The target is a DUF5615 domain-containing protein.

Target sequence: MKVKFLVDECTGKRLSNLLNVAGYDTIFVGDWKPSAPDDEVLDKANIEGRVLITDDKDFGELVFRLEKPSSGVILIRTSTTNSAIRMHLLETLLKSTNVYKKFIVLKDKVFKIRDA

Starting binder sequence: NEKEKAVRKAQILKIVKGIFAHAKATGGMSFQEKFRMLRKEVAGYSPEDRFLARRLFKEERLRVREEERREQQ

Folding the sequences together gives this model.
Amino acid sequence: MKVKFLVDECTGKRLSNLLNVAGYDTIFVGDWKPSAPDDEVLDKANIEGRVLITDDKDFGELVFRLEKPSSGVILIRTSTTNSAIRMHLLETLLKSTNVYKKFIVLKDKVFKIRDA
Amino acid sequence: NEKEKAVRKAQILKIVKGIFAHAKATGGMSFQEKFRMLRKEVAGYSPEDRFLARRLFKEERLRVREEERREQQ
């Protein structure tokens, strides 16, 4: 079974679309509930067992501080916002790593895992 | 203190409203473009104030979208 995702609104719909085309059950926050409050985004991810994807460092810090990423988080910290490049990096990560229940920082050529 | 907190909130809200006013004046901006502008404007603020900025931004977006919807009816 492929990983399920929830893509944060600030990260953009295009990445969500690429994930869905690749066969990952992905919800974009902007389609589900535009401007959803952060606590509702976290609840959605946790209730539905979705790994949260965001490129907002402050949201990542909020999630870490709350000690509540039960499903997992991928914080994108790439130098580019190009969705095709981000998708490629994501797929490389997913081939080598179980992303559930982890806090992962995805960078341009490497990623770092922070266990929950 | 509560007075300082209210002043910071007012400052952040002014930034948020300014971003949406700018977007309207330039013929529109995507959510991501506006949010990136916010991130730059509040980069020097405390983590708590940056979280507040994120919340106020989302609230203002809903308010602006509702106003635009009413103007088109």

All structures and binding outcomes described here are computed predictions rather than measurements.

## Mutant 1: F51Y and R61K

Following F51Y and R61K, the binder is predicted to bind far less tightly than the starting design, which remains the baseline. There, binder Phe51 lies against target Asp58, Leu62 and Arg65, while binder Arg61 forms a salt bridge with target Glu9 and a hydrogen bond to Ser35. The mutant cannot be placed reliably on the target. The added hydroxyl may fit poorly, or lysine may fail to reproduce arginine's bonds.

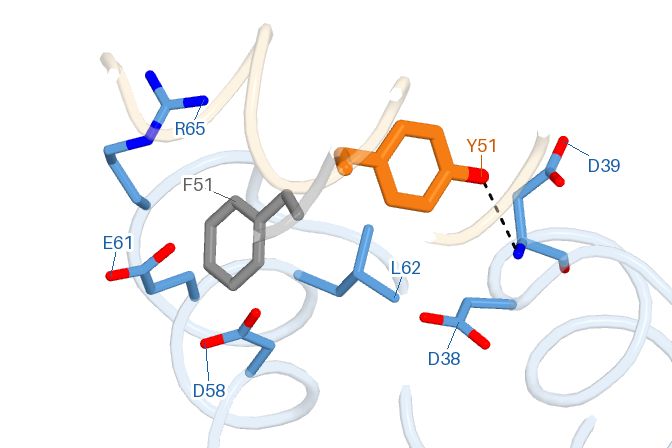
F51Y is shown with the old side chain in gray, the new one in orange, and target residues, including Asp58, Leu62 and Arg65, in blue. In every panel, a dashed line is a polar contact in that particular model; the text goes by what most predictions agree on, which may be fewer bonds.

## Mutant 2: E48D and R61F

Should the binder carry E48D and R61F, its predicted affinity falls sharply. Binder Glu48 has no consistent target contact in this baseline, whereas phenylalanine at 61 cannot supply arginine's bonds to target Glu9 and Ser35. That makes R61F the likelier cause, although the pairing and an uncertain binding mode leave this unproven.

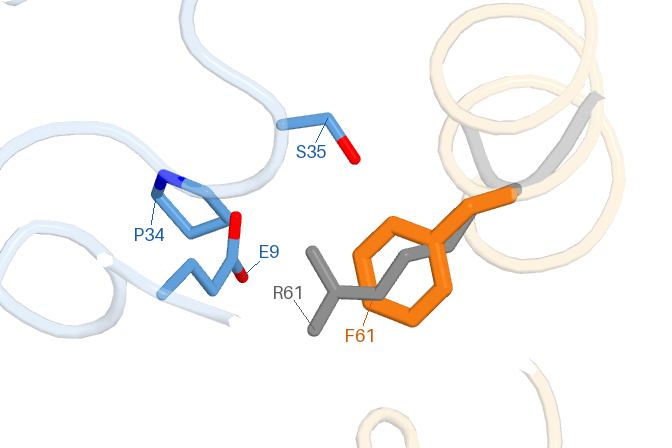
R61F, overlaid on the baseline pose, is shown with target Glu9, Pro34 and Ser35.

## Mutant 3: Q32E and P47I

Given Q32E and P47I, the model expects improved binding. In the binder's second helix, Gln32 hydrogen-bonds to the backbone of target Glu9 and touches Cys10 and Gly12; Glu32 keeps only the Gly12 contact. In the third helix, Pro47 has no regular partner, but Ile47 rests against target Glu61. The added packing may outweigh the lost bond, though neither substitution is tested alone. Both enter the baseline.

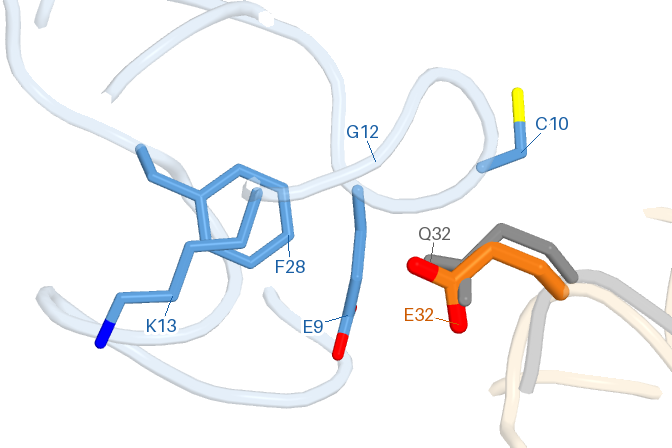
Q32E is shown with target Glu9, Cys10, Gly12 and Lys13.

## Mutant 4: I47E and F51E

Following I47E and F51E, predicted binding is much weaker. In the baseline, binder Ile47 touches target Glu61, and binder Phe51 covers target Asp58, Glu61, Leu62 and Arg65. No dependable complex emerges for the mutant. Trading hydrophobic side chains for carboxylates beside acidic target residues plausibly costs packing and adds repulsion.

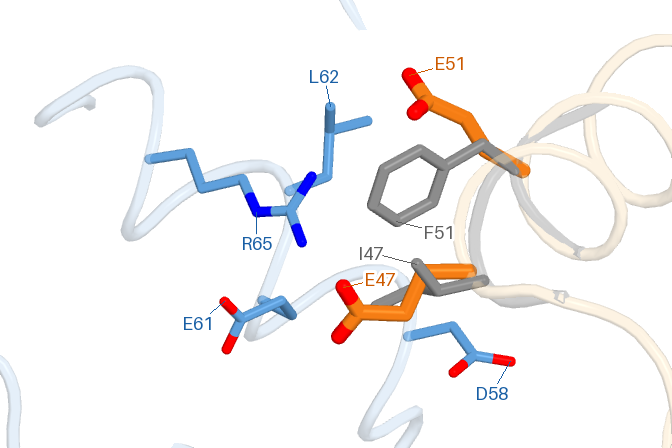
I47E and F51E, overlaid on the baseline pose, are shown with target Asp58, Glu61, Leu62 and Arg65.

## Mutant 5: R50Y and L62Q

With R50Y and L62Q, computed affinity drops steeply. Binder Tyr50 touches target Asp56 and Asp58 and hydrogen-bonds to Asp56, but gives up Arg50's salt bridge to Asp58. Binder Gln62 meets target Ser35 as leucine does. Elsewhere, binder Phe35 loses contact with target Asp56, and a salt bridge the baseline now has between binder Glu48 and target Arg65 disappears. The new hydrogen bond apparently cannot repay these losses.

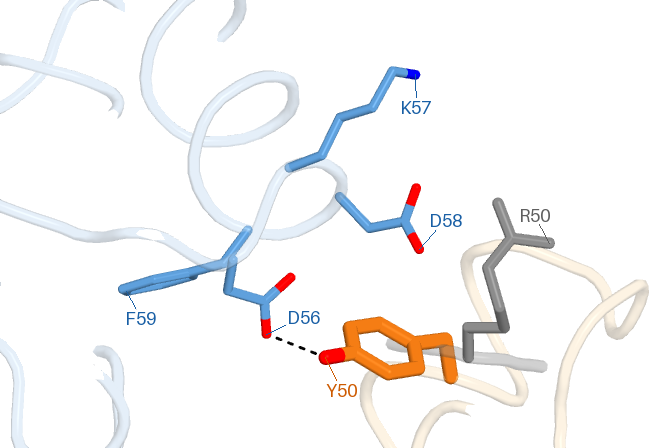
R50Y is shown with target Asp56, Lys57, Asp58 and Phe59.

## Mutant 6: F35Y

Given F35Y, the model expects essentially unaltered binding. Binder Tyr35 keeps phenylalanine's contacts with target Cys10 and Asp56 and adds a hydrogen bond to Asp56. That bond may merely offset the cost of drawing polar groups out of water. The baseline keeps Phe35.

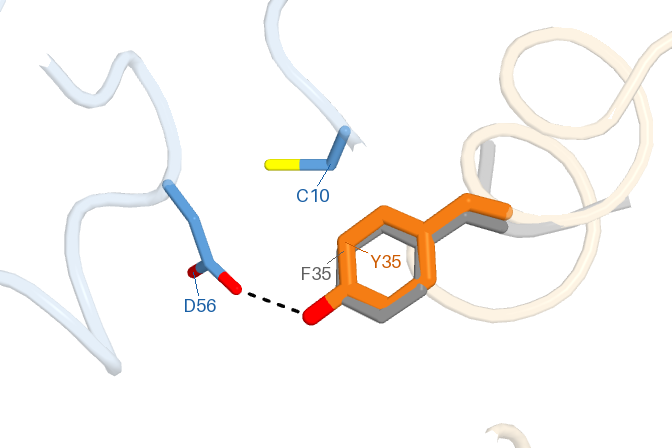
F35Y is shown with target Cys10 and Asp56.

## Mutant 7: R50H and F51W

Following R50H and F51W, the binder is expected to hold the target far more weakly. Histidine is shorter than arginine and mostly neutral, so it is a poor replacement in the salt bridge to target Asp58. Tryptophan may be too bulky for Phe51's place against target Glu61, Leu62 and Arg65. The mutant's position is too uncertain to check either explanation.

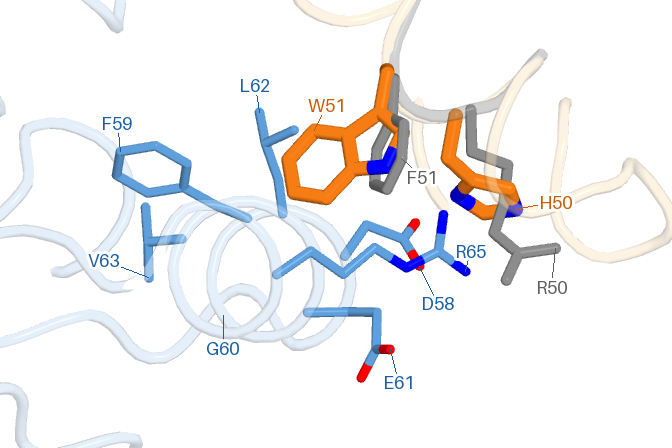
R50H and F51W, overlaid on the baseline pose, are shown with target residues including Asp58, Glu61, Leu62 and Arg65.

## Mutant 8: F51W and R54D

Should the binder carry F51W and R54D, its modelled affinity falls a long way. Binder Arg54 forms salt bridges with target Asp8, Asp38 and Asp56 and leans against Phe59. Aspartate would put a negative charge into this acidic cluster, a likely reason that no convincing complex forms. Tryptophan at 51 may contribute as well.

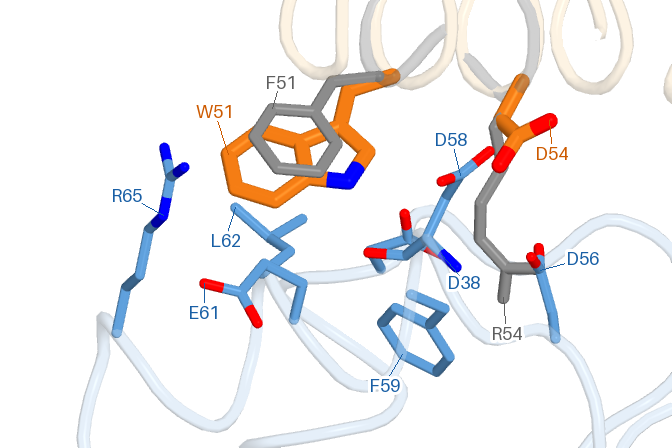
F51W and R54D, overlaid on the baseline pose, are shown with target residues including Asp38, Asp56, Phe59 and Leu62.

## Mutant 9: K58Q and R65A

Given K58Q and R65A, the model expects greatly diminished binding. Binder Lys58 lies along target Ser35, hydrogen-bonds to the Ala36 backbone and forms a salt bridge with Asp38. The binder's own Arg65 only grazes target Pro34. Losing the lysine's charge therefore seems the larger cost, although the mutant has no trustworthy placement to inspect.

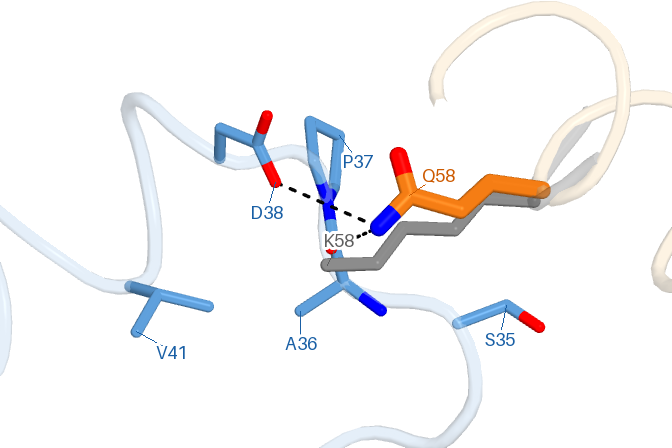
K58Q is shown with target Ser35, Ala36, Pro37 and Asp38.

## Mutant 10: R39K

Following R39K, the binder is predicted to bind more tightly. Binder Arg39 forms salt bridges with target Asp56 and Asp58 in the starting design, but in the current baseline it only brushes Asp55 and Asp56. Lys39 restores those bridges. The charge is unchanged, so lysine's compact tip probably fits better here. R39K joins the baseline.

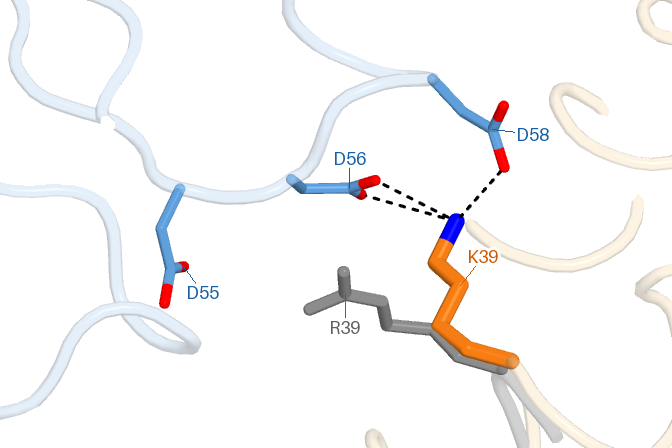
R39K is shown with target Asp55, Asp56 and Asp58.

## Mutant 11: F31Y and F35Y

Should the binder carry F31Y and F35Y, its predicted affinity rises. Binder Tyr31 sits against target Glu9 and Cys10 just as phenylalanine does, and Tyr35 again adds a hydrogen bond to target Asp56. Since F35Y alone makes little difference in an earlier baseline, the gain could come from Tyr31, from the pair, or from combination with Lys39; the contacts do not settle it. Both tyrosines are carried forward.

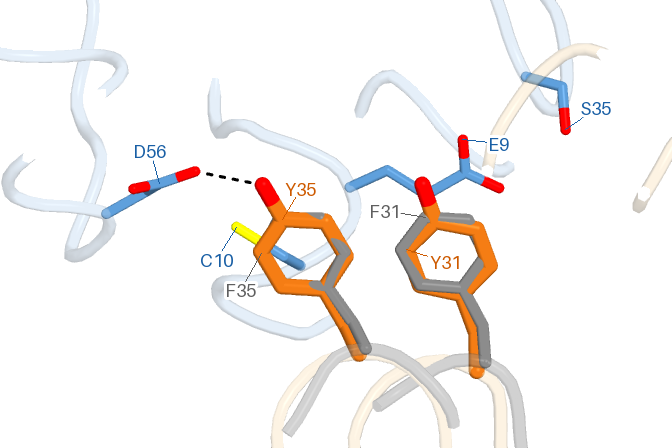
F31Y and F35Y are shown with target Glu9, Cys10, Ser35 and Asp56.

## Mutant 12: Q11S and Y31D

Given Q11S and Y31D, the model expects far poorer binding. Binder position 11, in the first helix, makes no lasting target contact as either residue. Asp31 loses the ring's packing against target Glu9 and Cys10 and brings a like charge close to Glu9. This probably explains the decline, despite a new backbone hydrogen bond between binder Lys58 and target Ser35.

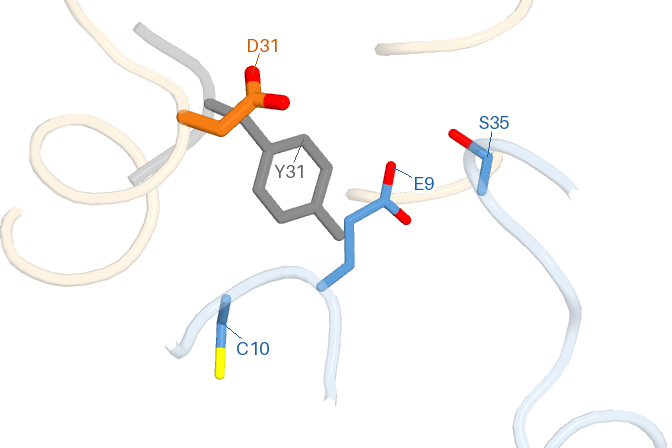
Y31D is shown with target Glu9, Cys10 and Ser35.

## Mutant 13: E32Y and K58E

Following E32Y and K58E, the computed grip on the target is much looser. Tyrosine adds bulk where binder Glu32 meets target Gly12, and glutamate at 58 reverses the charge that pairs with target Asp38. The model cannot settle on a complex. As with K58Q, loss of the salt bridge is a plausible cause, but Tyr32 may share the blame.

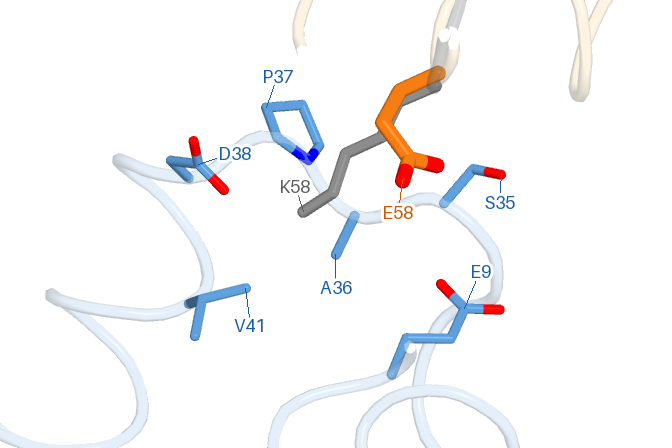
K58E, overlaid on the baseline pose, is shown with target residues including Ser35, Ala36 and Asp38.

## Mutant 14: E32Y and R50K

With E32Y and R50K, predicted affinity falls substantially. Binder Tyr32 leaves target Gly12 for Thr11 and Thr81. Binder Lys50 keeps the salt bridge to target Asp58 but sits near the positively charged target Lys57, while binder Ile47 gains contact with Asp58. Either the relocated side chain at 32 or repulsion at 50 could be responsible.

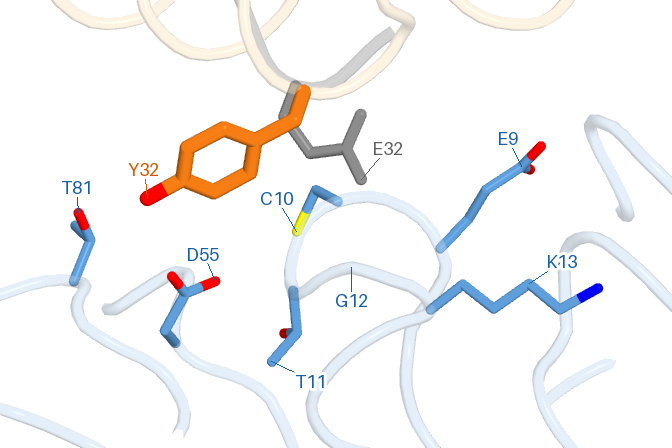
E32Y is shown with target residues including Thr11, Gly12 and Thr81.

## Mutant 15: E32Q and K39Q

Given E32Q and K39Q, the model expects markedly weaker binding. Binder Gln32 recovers its hydrogen bond to the target Glu9 backbone and its contact with Cys10, while leaving Gly12. Neutral Gln39 loses lysine's salt bridges to target Asp56 and Asp58 and scarcely reaches Asp56. The lost charge is the more likely cause, though reverting position 32 may also matter.

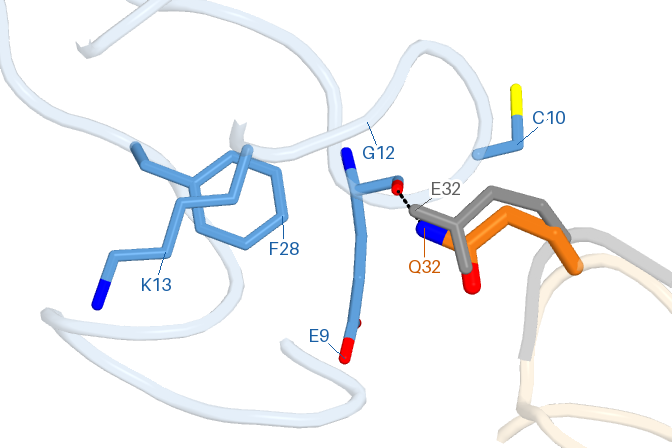
E32Q is shown with target Glu9, Cys10, Gly12 and Lys13.

## Mutant 16: I47H

Following I47H, the binder is predicted to bind far less tightly. Binder His47 keeps isoleucine's contact with target Glu61 and also reaches Asp58, but neighboring binder Glu48 loses its salt bridge to target Arg65. The polar ring may disturb the local fit, so touching more of the target need not help.

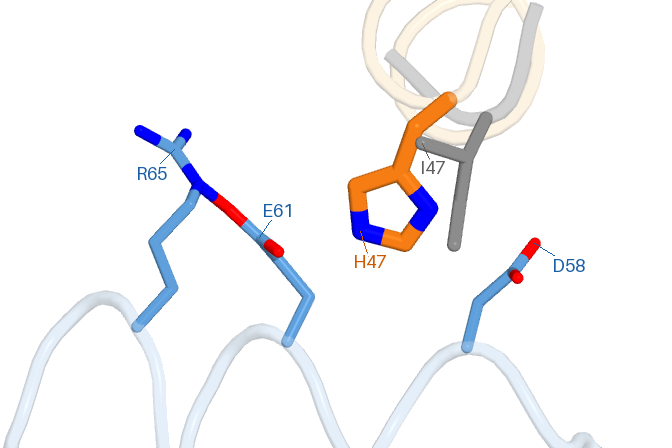
I47H is shown with target Asp58, Glu61 and Arg65.

## What the predictions favor

The best design is mutant 11, carrying F31Y, Q32E, F35Y, R39K and P47I. It is predicted to bind far better than the starting design, with a confidently modelled interface.

Final binder sequence: NEKEKAVRKAQILKIVKGIFAHAKATGGMSYEEKYRMLKKEVAGYSIEDRFLARRLFKEERLRVREEERREQQ

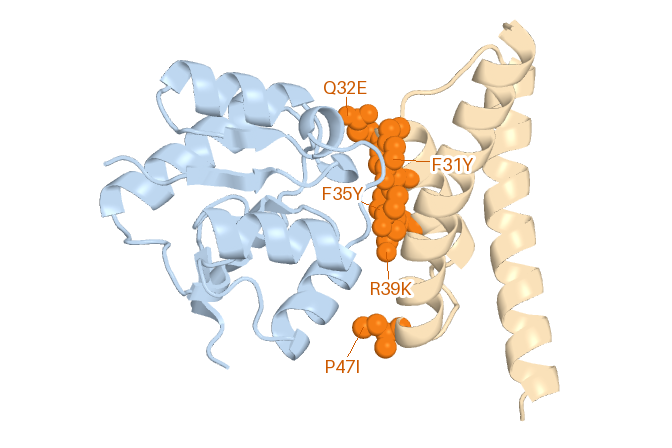
The final complex shows the target in pale blue, the binder in pale orange, and side chains that differ from the start as orange spheres.

The predictions favor a binder whose second and third helices present positive charges to an acidic target surface. Binder Lys39 pairs with target Asp56 and Asp58, Arg50 with Asp58, Arg54 with Asp8, Asp38 and Asp56, Lys58 with Asp38, and Arg61 with Glu9. Shape seems to matter alongside charge: lysine improves on arginine at 39, yet mutants with lysine at 50 or 61 fare badly, albeit with a second substitution present.

Around these charges, the favored binder has aromatic rings at 31 and 35 against target Cys10, with tyrosine at both in the best design. It has Phe51 against target Leu62, Ile47 against target Glu61, and Leu62 against target Ser35. Binder Glu32 sits by target Gly12, and binder Glu48 pairs with target Arg65.

The predictions argue against acidic residues at binder positions 31, 47, 51, 54 and 58, neutral replacements for the basic side chains, larger rings at 51, tyrosine at 32 and histidine at 47. Of these warnings, only the one against His47 rests on a substitution tested alone; the others are inferred from pairs.